Engineer: An aspartate on a helix of the target, a Pedobacter MoaD/ThiS family protein, meets both a loop and the framework of this antibody Fv.

The target is: MKIKMYAVLKDYFPNTLEIASDIKAISELQKVLEDQNPSAKAILKLSRFAVDDAFVSLDFALKGGETISVIPPSSGG

The starting design is: VH: QVQLQHSGGGLEQPGGSLRISCAASGFSVSDFNMSWVRQAPGKGLQWVSTISSASGSIHYADSVRGRFTVSRDTSKNMVYLQMNSLRVEDTALYYCVKSSSYSSFWGQGTLVTVSS VL: DIQMTQSPATLSVSPGETVTLSCRASQSVTKYLAWYRHKAGQAPMILVSGGTTLASGAPARFSGSGYGTEFTLTITSLQSEDFAVYYCLQYLLIPLTFGQGTKVEVK

Analyst: Every structure and binding effect here is computed, not measured. Numbering is sequential along each chain. Binder residues carry VH or VL; the rest are the target's.

Engineer: If the starting design acquires VH Ser55Leu and VL Leu92Val, where does binding move?

Analyst: Sharply downward, most likely. VH Leu55 settles against Gly65 and VL Val92 still touches Ala20 and Val32, but hydrogen bonds to Asp22 and Glu28 disappear elsewhere. Neither replacement can be blamed alone.

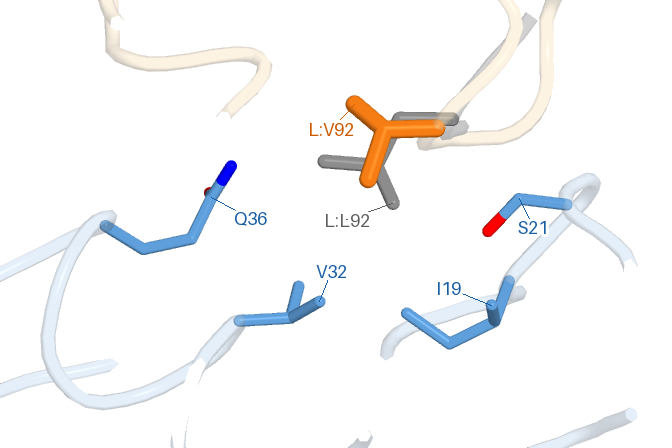
VL Leu92Val, old side chain gray and new orange, with target Ile19, Val32 and Gln36 in blue. Dashes in these pictures mark polar contacts in a single prediction; the discussion ignores those that don't recur across predictions.

Engineer: Would VL Thr30Ser with VL Leu92Arg beat the running best?

Analyst: Probably not; it is predicted to fall far short. Both original residues touch Val32, and the variant has no reliable placement. Arginine's charge may suit that nonpolar spot poorly.

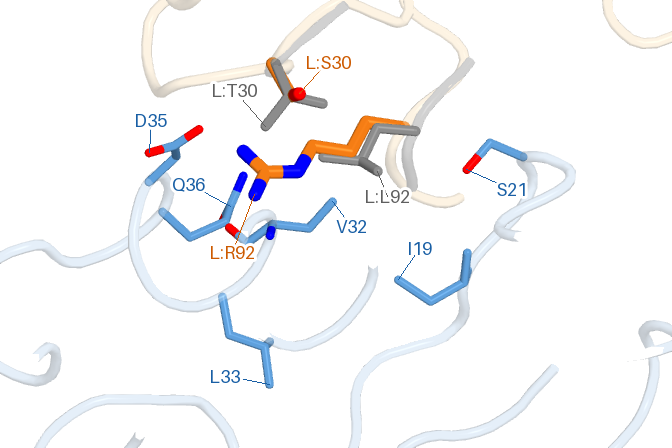
VL Leu92Arg and VL Thr30Ser, overlaid on the earlier pose, near Val32 and Asp35.

Engineer: Which direction does binding move with VL Val29Leu and VL Leu92Glu?

Analyst: Steeply downward, in the prediction. No convincing complex emerges. VL Val29 has no stable target contact, so burying glutamate against Val32 is a plausible cause.

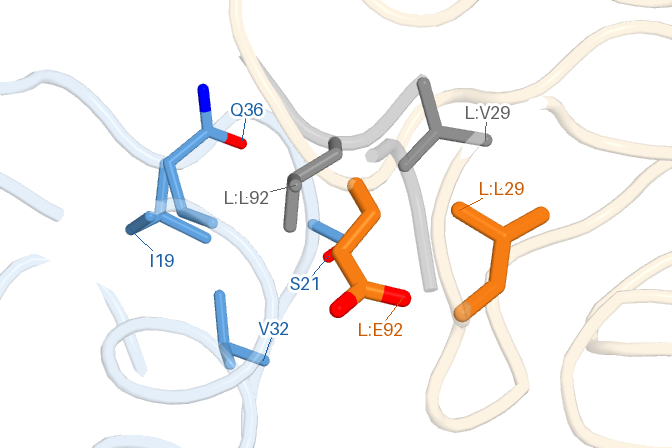
VL Leu92Glu and VL Val29Leu, with Ile19 and Val32.

Engineer: Is VL Leu92Asn with VL Leu93Ile expected to keep, gain or lose binding?

Analyst: It is expected to lose heavily. The leucines rest on Val32 and Ile19 respectively, and the variant's docking is uncertain, perhaps because that hydrophobic fit is disturbed.

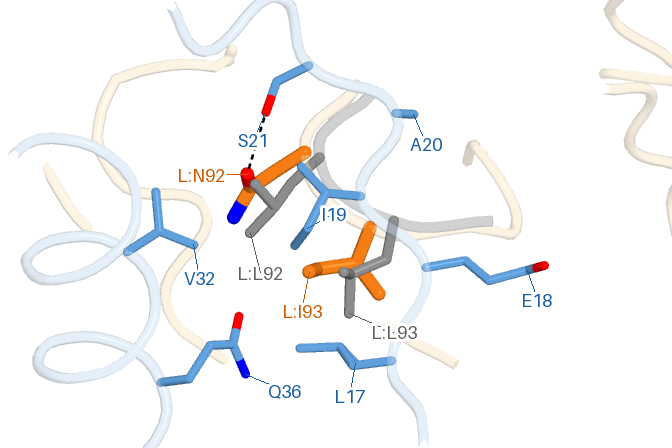
VL Leu92Asn and VL Leu93Ile near Ile19, Ala20 and Val32.

Engineer: Would VL Gln27Tyr and VL Ser28Gln make a stronger or weaker binder?

Analyst: Weaker, as modelled. Both lean on Gln36, and VL Lys31 gains a salt bridge with Glu28. However, VL Gln28 hydrogen-bonds to Asp35's backbone in place of the old backbone bond to Gln36, and VL Thr30 leaves Asp35, which may outweigh the gains.

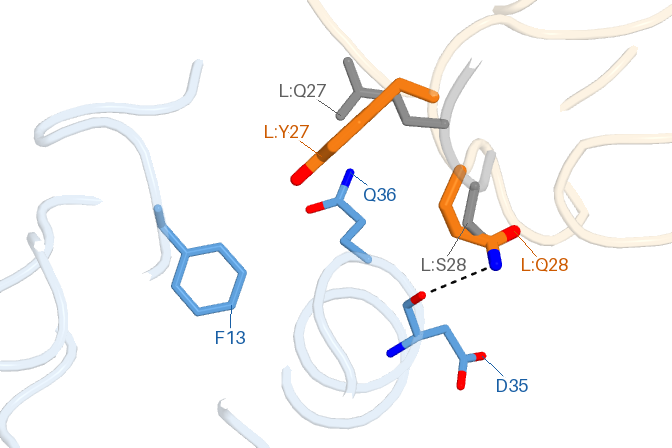
VL Ser28Gln and VL Gln27Tyr beside Asp35 and Gln36.

Engineer: Suppose the running best acquires VL Tyr91Glu and VL Leu92Phe. Where does binding go?

Analyst: Far downward, most likely. Backbone bonds to Ser21 and Ala20 survive, and phenylalanine additionally reaches Ile19 and Gln36, but VL Ser28 loses its bond to Gln36. Either the bulk or the new charge could be responsible.

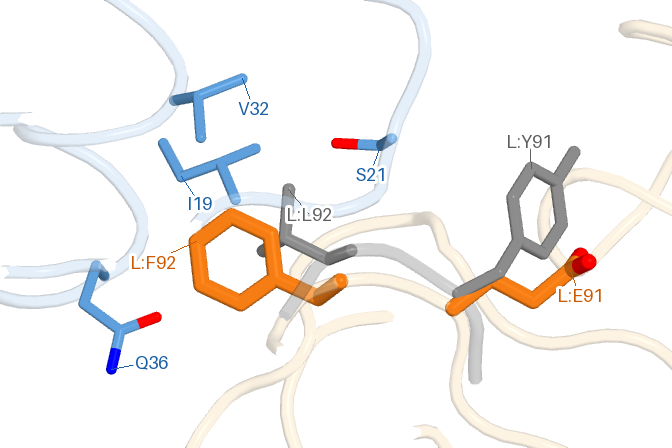
VL Leu92Phe and VL Tyr91Glu, with Ile19, Ser21, Val32 and Gln36.

Engineer: If built, would VL Tyr32Gly with VL Leu96Met beat the running best?

Analyst: Probably not; it is expected to trail badly. Glycine removes a ring lying against Ser21 and Ile23 and a hydrogen bond to Glu28, whereas VL Leu96 only grazes Ala20. No dependable pose remains.

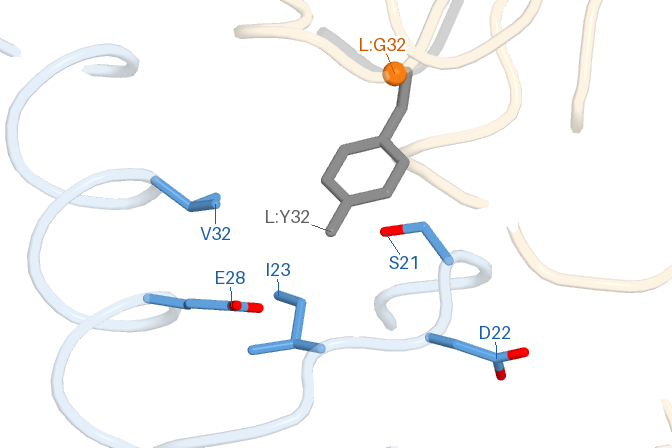
VL Tyr32Gly near Ser21, Ile23 and Glu28.

Engineer: Which way does binding move with VL Tyr32Asn and VL Tyr91His?

Analyst: Downward, by prediction. Histidine preserves the backbone bond to Ser21, but asparagine merely brushes that residue and seems too short to reach Ile23 or Glu28.

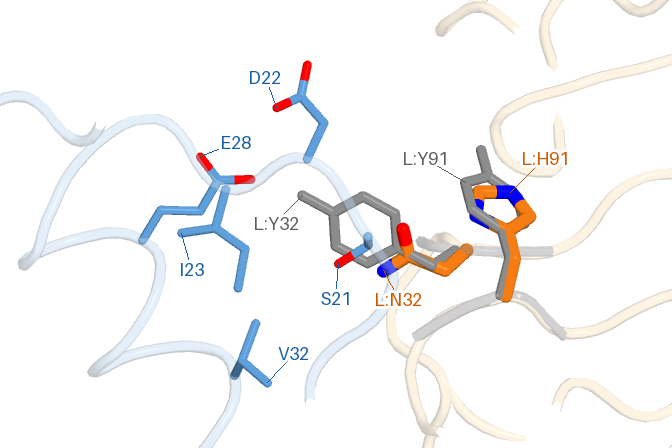
VL Tyr32Asn and VL Tyr91His, with Ser21, Ile23 and Glu28.

Engineer: Should VL Ile94Met keep, gain or lose binding?

Analyst: It is predicted to gain, and joins the running best. The backbone bond to Glu18 and packing against Glu18 and Ala20 persist, so the contacts don't explain it. Flexible, unbranched methionine may simply fit better.

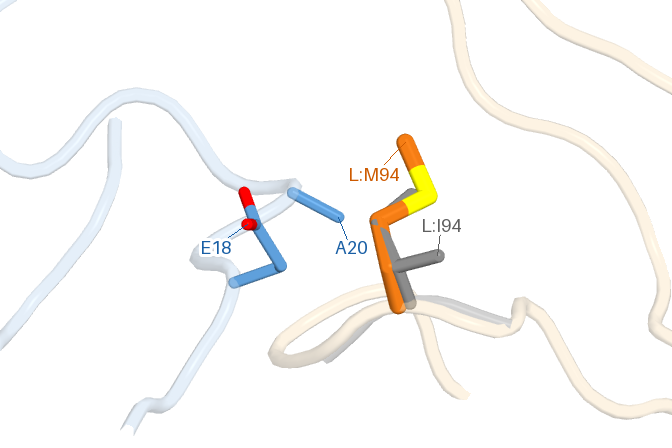
VL Ile94Met beside Glu18 and Ala20.

Engineer: With VH Ser52Glu and VL Thr30Ser, is the binder stronger or weaker?

Analyst: Stronger, as computed, and both carry forward. VL Ser30 exchanges threonine's packing on Val32 and Asp35 for a hydrogen bond to Asp35, where VL Tyr67 gains packing. VH Glu52 skims Met1 and Gly65, while VH Ala54 leaves Gly64. A hydroxyl suits Asp35's carboxylate, though this step isolates neither replacement.

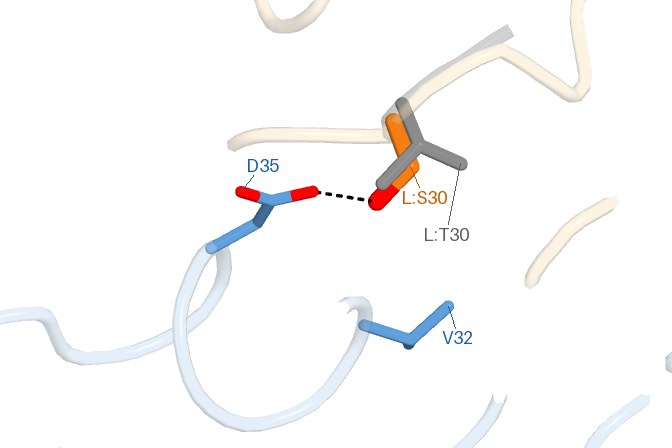
VL Thr30Ser beside Val32 and Asp35.

Engineer: If the running best acquires VL Ser28Thr and VL Tyr91Lys, where does binding move?

Analyst: Downward, most likely. Packing grows at Gln36, Val32 and Ile19, but lysine keeps only the backbone bond to Ser21. Losing the tyrosine ring's contact there may cost more.

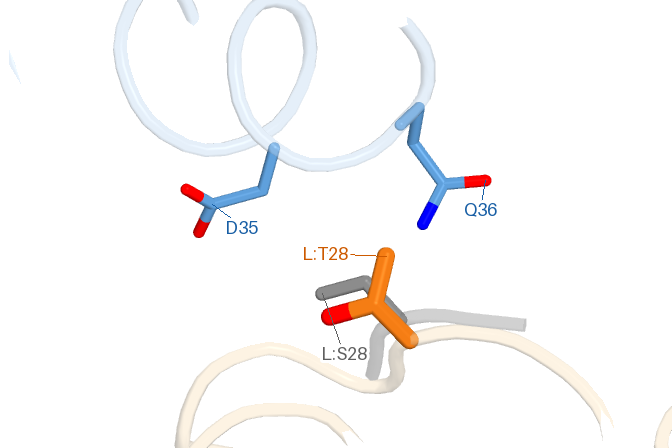
VL Ser28Thr beside Asp35 and Gln36.

Engineer: Would a VH Glu52Met variant beat the running best?

Analyst: Probably not; they are predicted to be even, so glutamate stays. Methionine reaches Ala20, and nearby VH residues meet Gly64 and Glu18, but VL Ser30's bond and VL Tyr67's packing at Asp35 vanish. The changes may cancel.

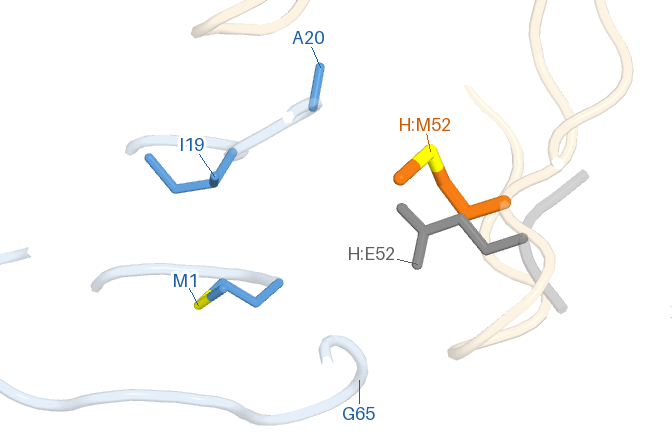
VH Glu52Met near Met1, Ala20 and Gly65.

Engineer: Which direction does binding move with VL Gln27Lys and VL Tyr91Trp?

Analyst: Nowhere; the prediction stays flat, and neither is kept. Tryptophan retains both bond and packing at Ser21, suggesting another large ring can serve. Hydrogen bonds to Gln36 and Asp35 are lost without evident net cost.

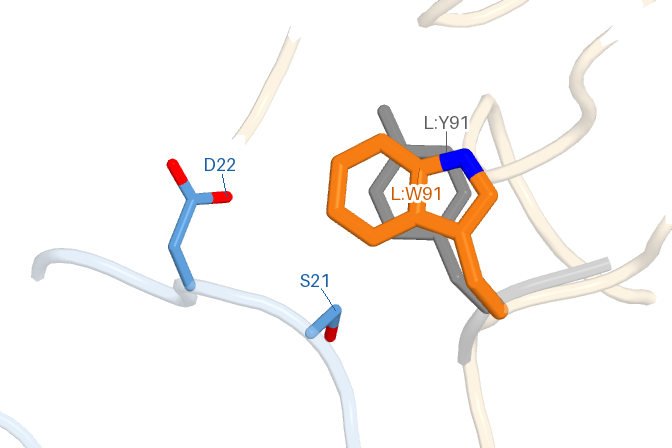
VL Tyr91Trp beside Ser21 and Asp22.

Engineer: Is VL Ser30Trp with VL Leu93Ile expected to keep, gain or lose binding?

Analyst: A large loss is expected. Tryptophan covers Glu28, Lys31 and Val32 while bonding to Asp35, and isoleucine adds Leu17 and Gln36. Yet VL Ser28 and VL Tyr67 lose hold of Asp35, possibly through crowding.

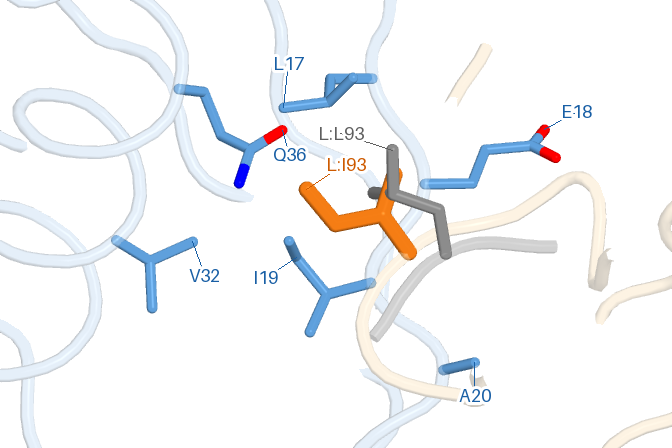
VL Leu93Ile near Leu17, Ile19 and Gln36.

Engineer: Would VH Ser101Gly and VH Ser103Leu give a stronger or weaker binder?

Analyst: Stronger, by prediction, and both enter the running best. Glycine gives up hydrogen bonds to Asp22 and Lys24, only grazing the Ala20 to Asp22 loop, and VH position 103 has no lasting target contact before or after. The contacts leave this gain unexplained.

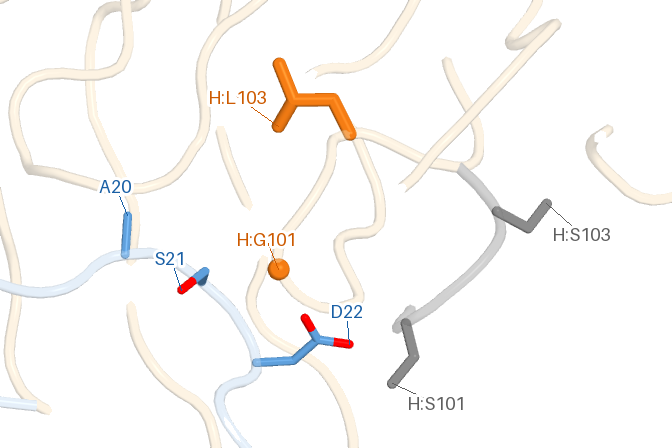
VH Ser101Gly and VH Ser103Leu, the old binder overlaid on the new pose, with Ala20, Ser21 and Asp22.

Engineer: Suppose the running best acquires VH Gly101Lys. Where does binding go?

Analyst: Downward, most likely. Lysine forms a salt bridge with Asp22, but VL Gln27 and VL Ser30 lose their bonds to Gln36 and Asp35. A long side chain here may shift the binder away from the helix.

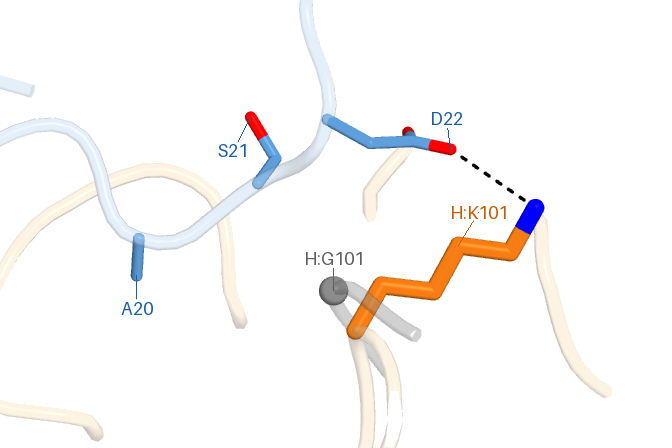
VH Gly101Lys beside Ala20, Ser21 and Asp22.

Engineer: If built, would VH Glu52Thr with VL Met94Trp beat the running best?

Analyst: Probably not; they are modelled as even, and neither is adopted. Threonine drops glutamate's faint contacts. Tryptophan still covers Glu18 and Ala20 but lacks the backbone bond, for which its broader surface may compensate.

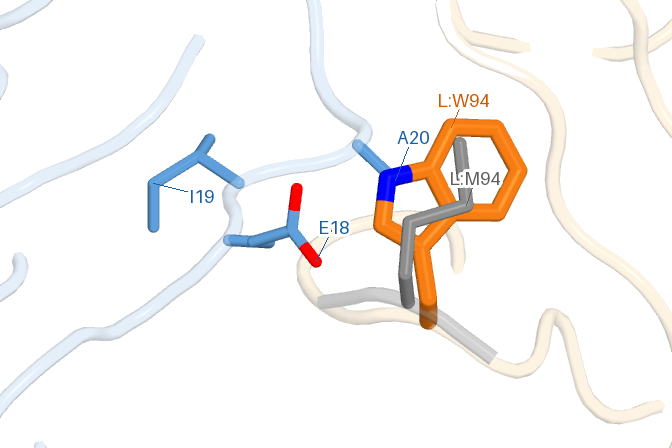
VL Met94Trp beside Glu18, Ile19 and Ala20.

Engineer: Which way does binding move with VL Tyr32Leu and VL Leu92Glu?

Analyst: Sharply downward, as computed, with no trustworthy pose. Leucine cannot reproduce tyrosine's hydrogen bond to Glu28, and glutamate would put charge against Val32; either may hurt.

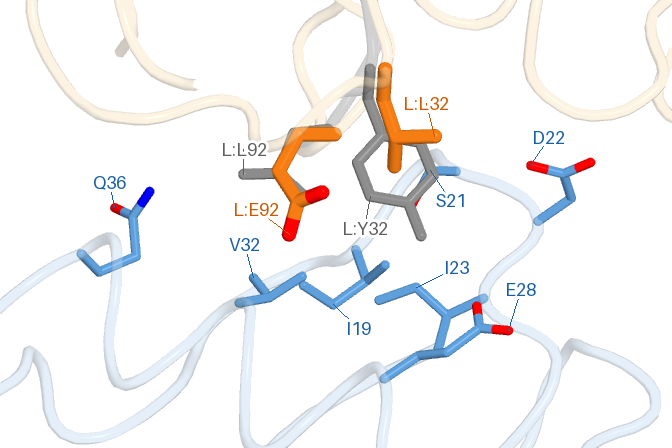
VL Tyr32Leu and VL Leu92Glu, overlaid on the earlier pose, with Ile23, Glu28 and Val32.

Engineer: Which design is best overall?

Analyst: The one combining VH Ser52Glu, VH Ser101Gly, VH Ser103Leu, VL Thr30Ser and VL Ile94Met. It is predicted to bind far better than the start, with a confidently modelled interface.

Its sequence is: VH: QVQLQHSGGGLEQPGGSLRISCAASGFSVSDFNMSWVRQAPGKGLQWVSTIESASGSIHYADSVRGRFTVSRDTSKNMVYLQMNSLRVEDTALYYCVKSSGYLSFWGQGTLVTVSS VL: DIQMTQSPATLSVSPGETVTLSCRASQSVSKYLAWYRHKAGQAPMILVSGGTTLASGAPARFSGSGYGTEFTLTITSLQSEDFAVYYCLQYLLMPLTFGQGTKVEVK

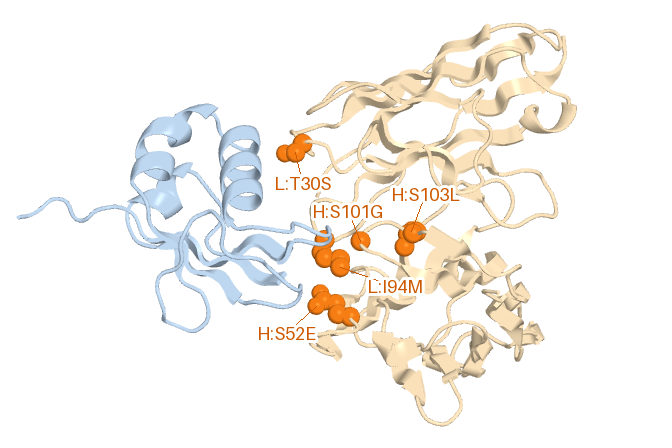
The final complex, target pale blue and binder pale orange, with side chains changed from the start as orange spheres.

Engineer: What does this target want from a binder?

Analyst: The predictions favor an interface carried by VL, whose positions 91, 92 and 94 pair backbone to backbone with Ser21, Ala20 and Glu18. They favor a large aromatic at VL 91, leucines at VL 92 and VL 93 against Val32 and Ile19, and methionine over isoleucine at VL 94. Along the helix they favor hydroxyls facing acids, VL Tyr32 at Glu28 and VL Ser30 and VL Tyr67 at Asp35, with VL Gln27 and VL Ser28 holding Gln36. In VH, position 52 is tolerant, and glycine at 101 does well alongside leucine at 103.

They argue against replacing VL Leu92 or VL Tyr32, although that evidence comes entirely from paired replacements. They also disfavor lysine at VH 101, and suggest caution with bulky side chains that add contacts while loosening the hold on Asp35 and Gln36.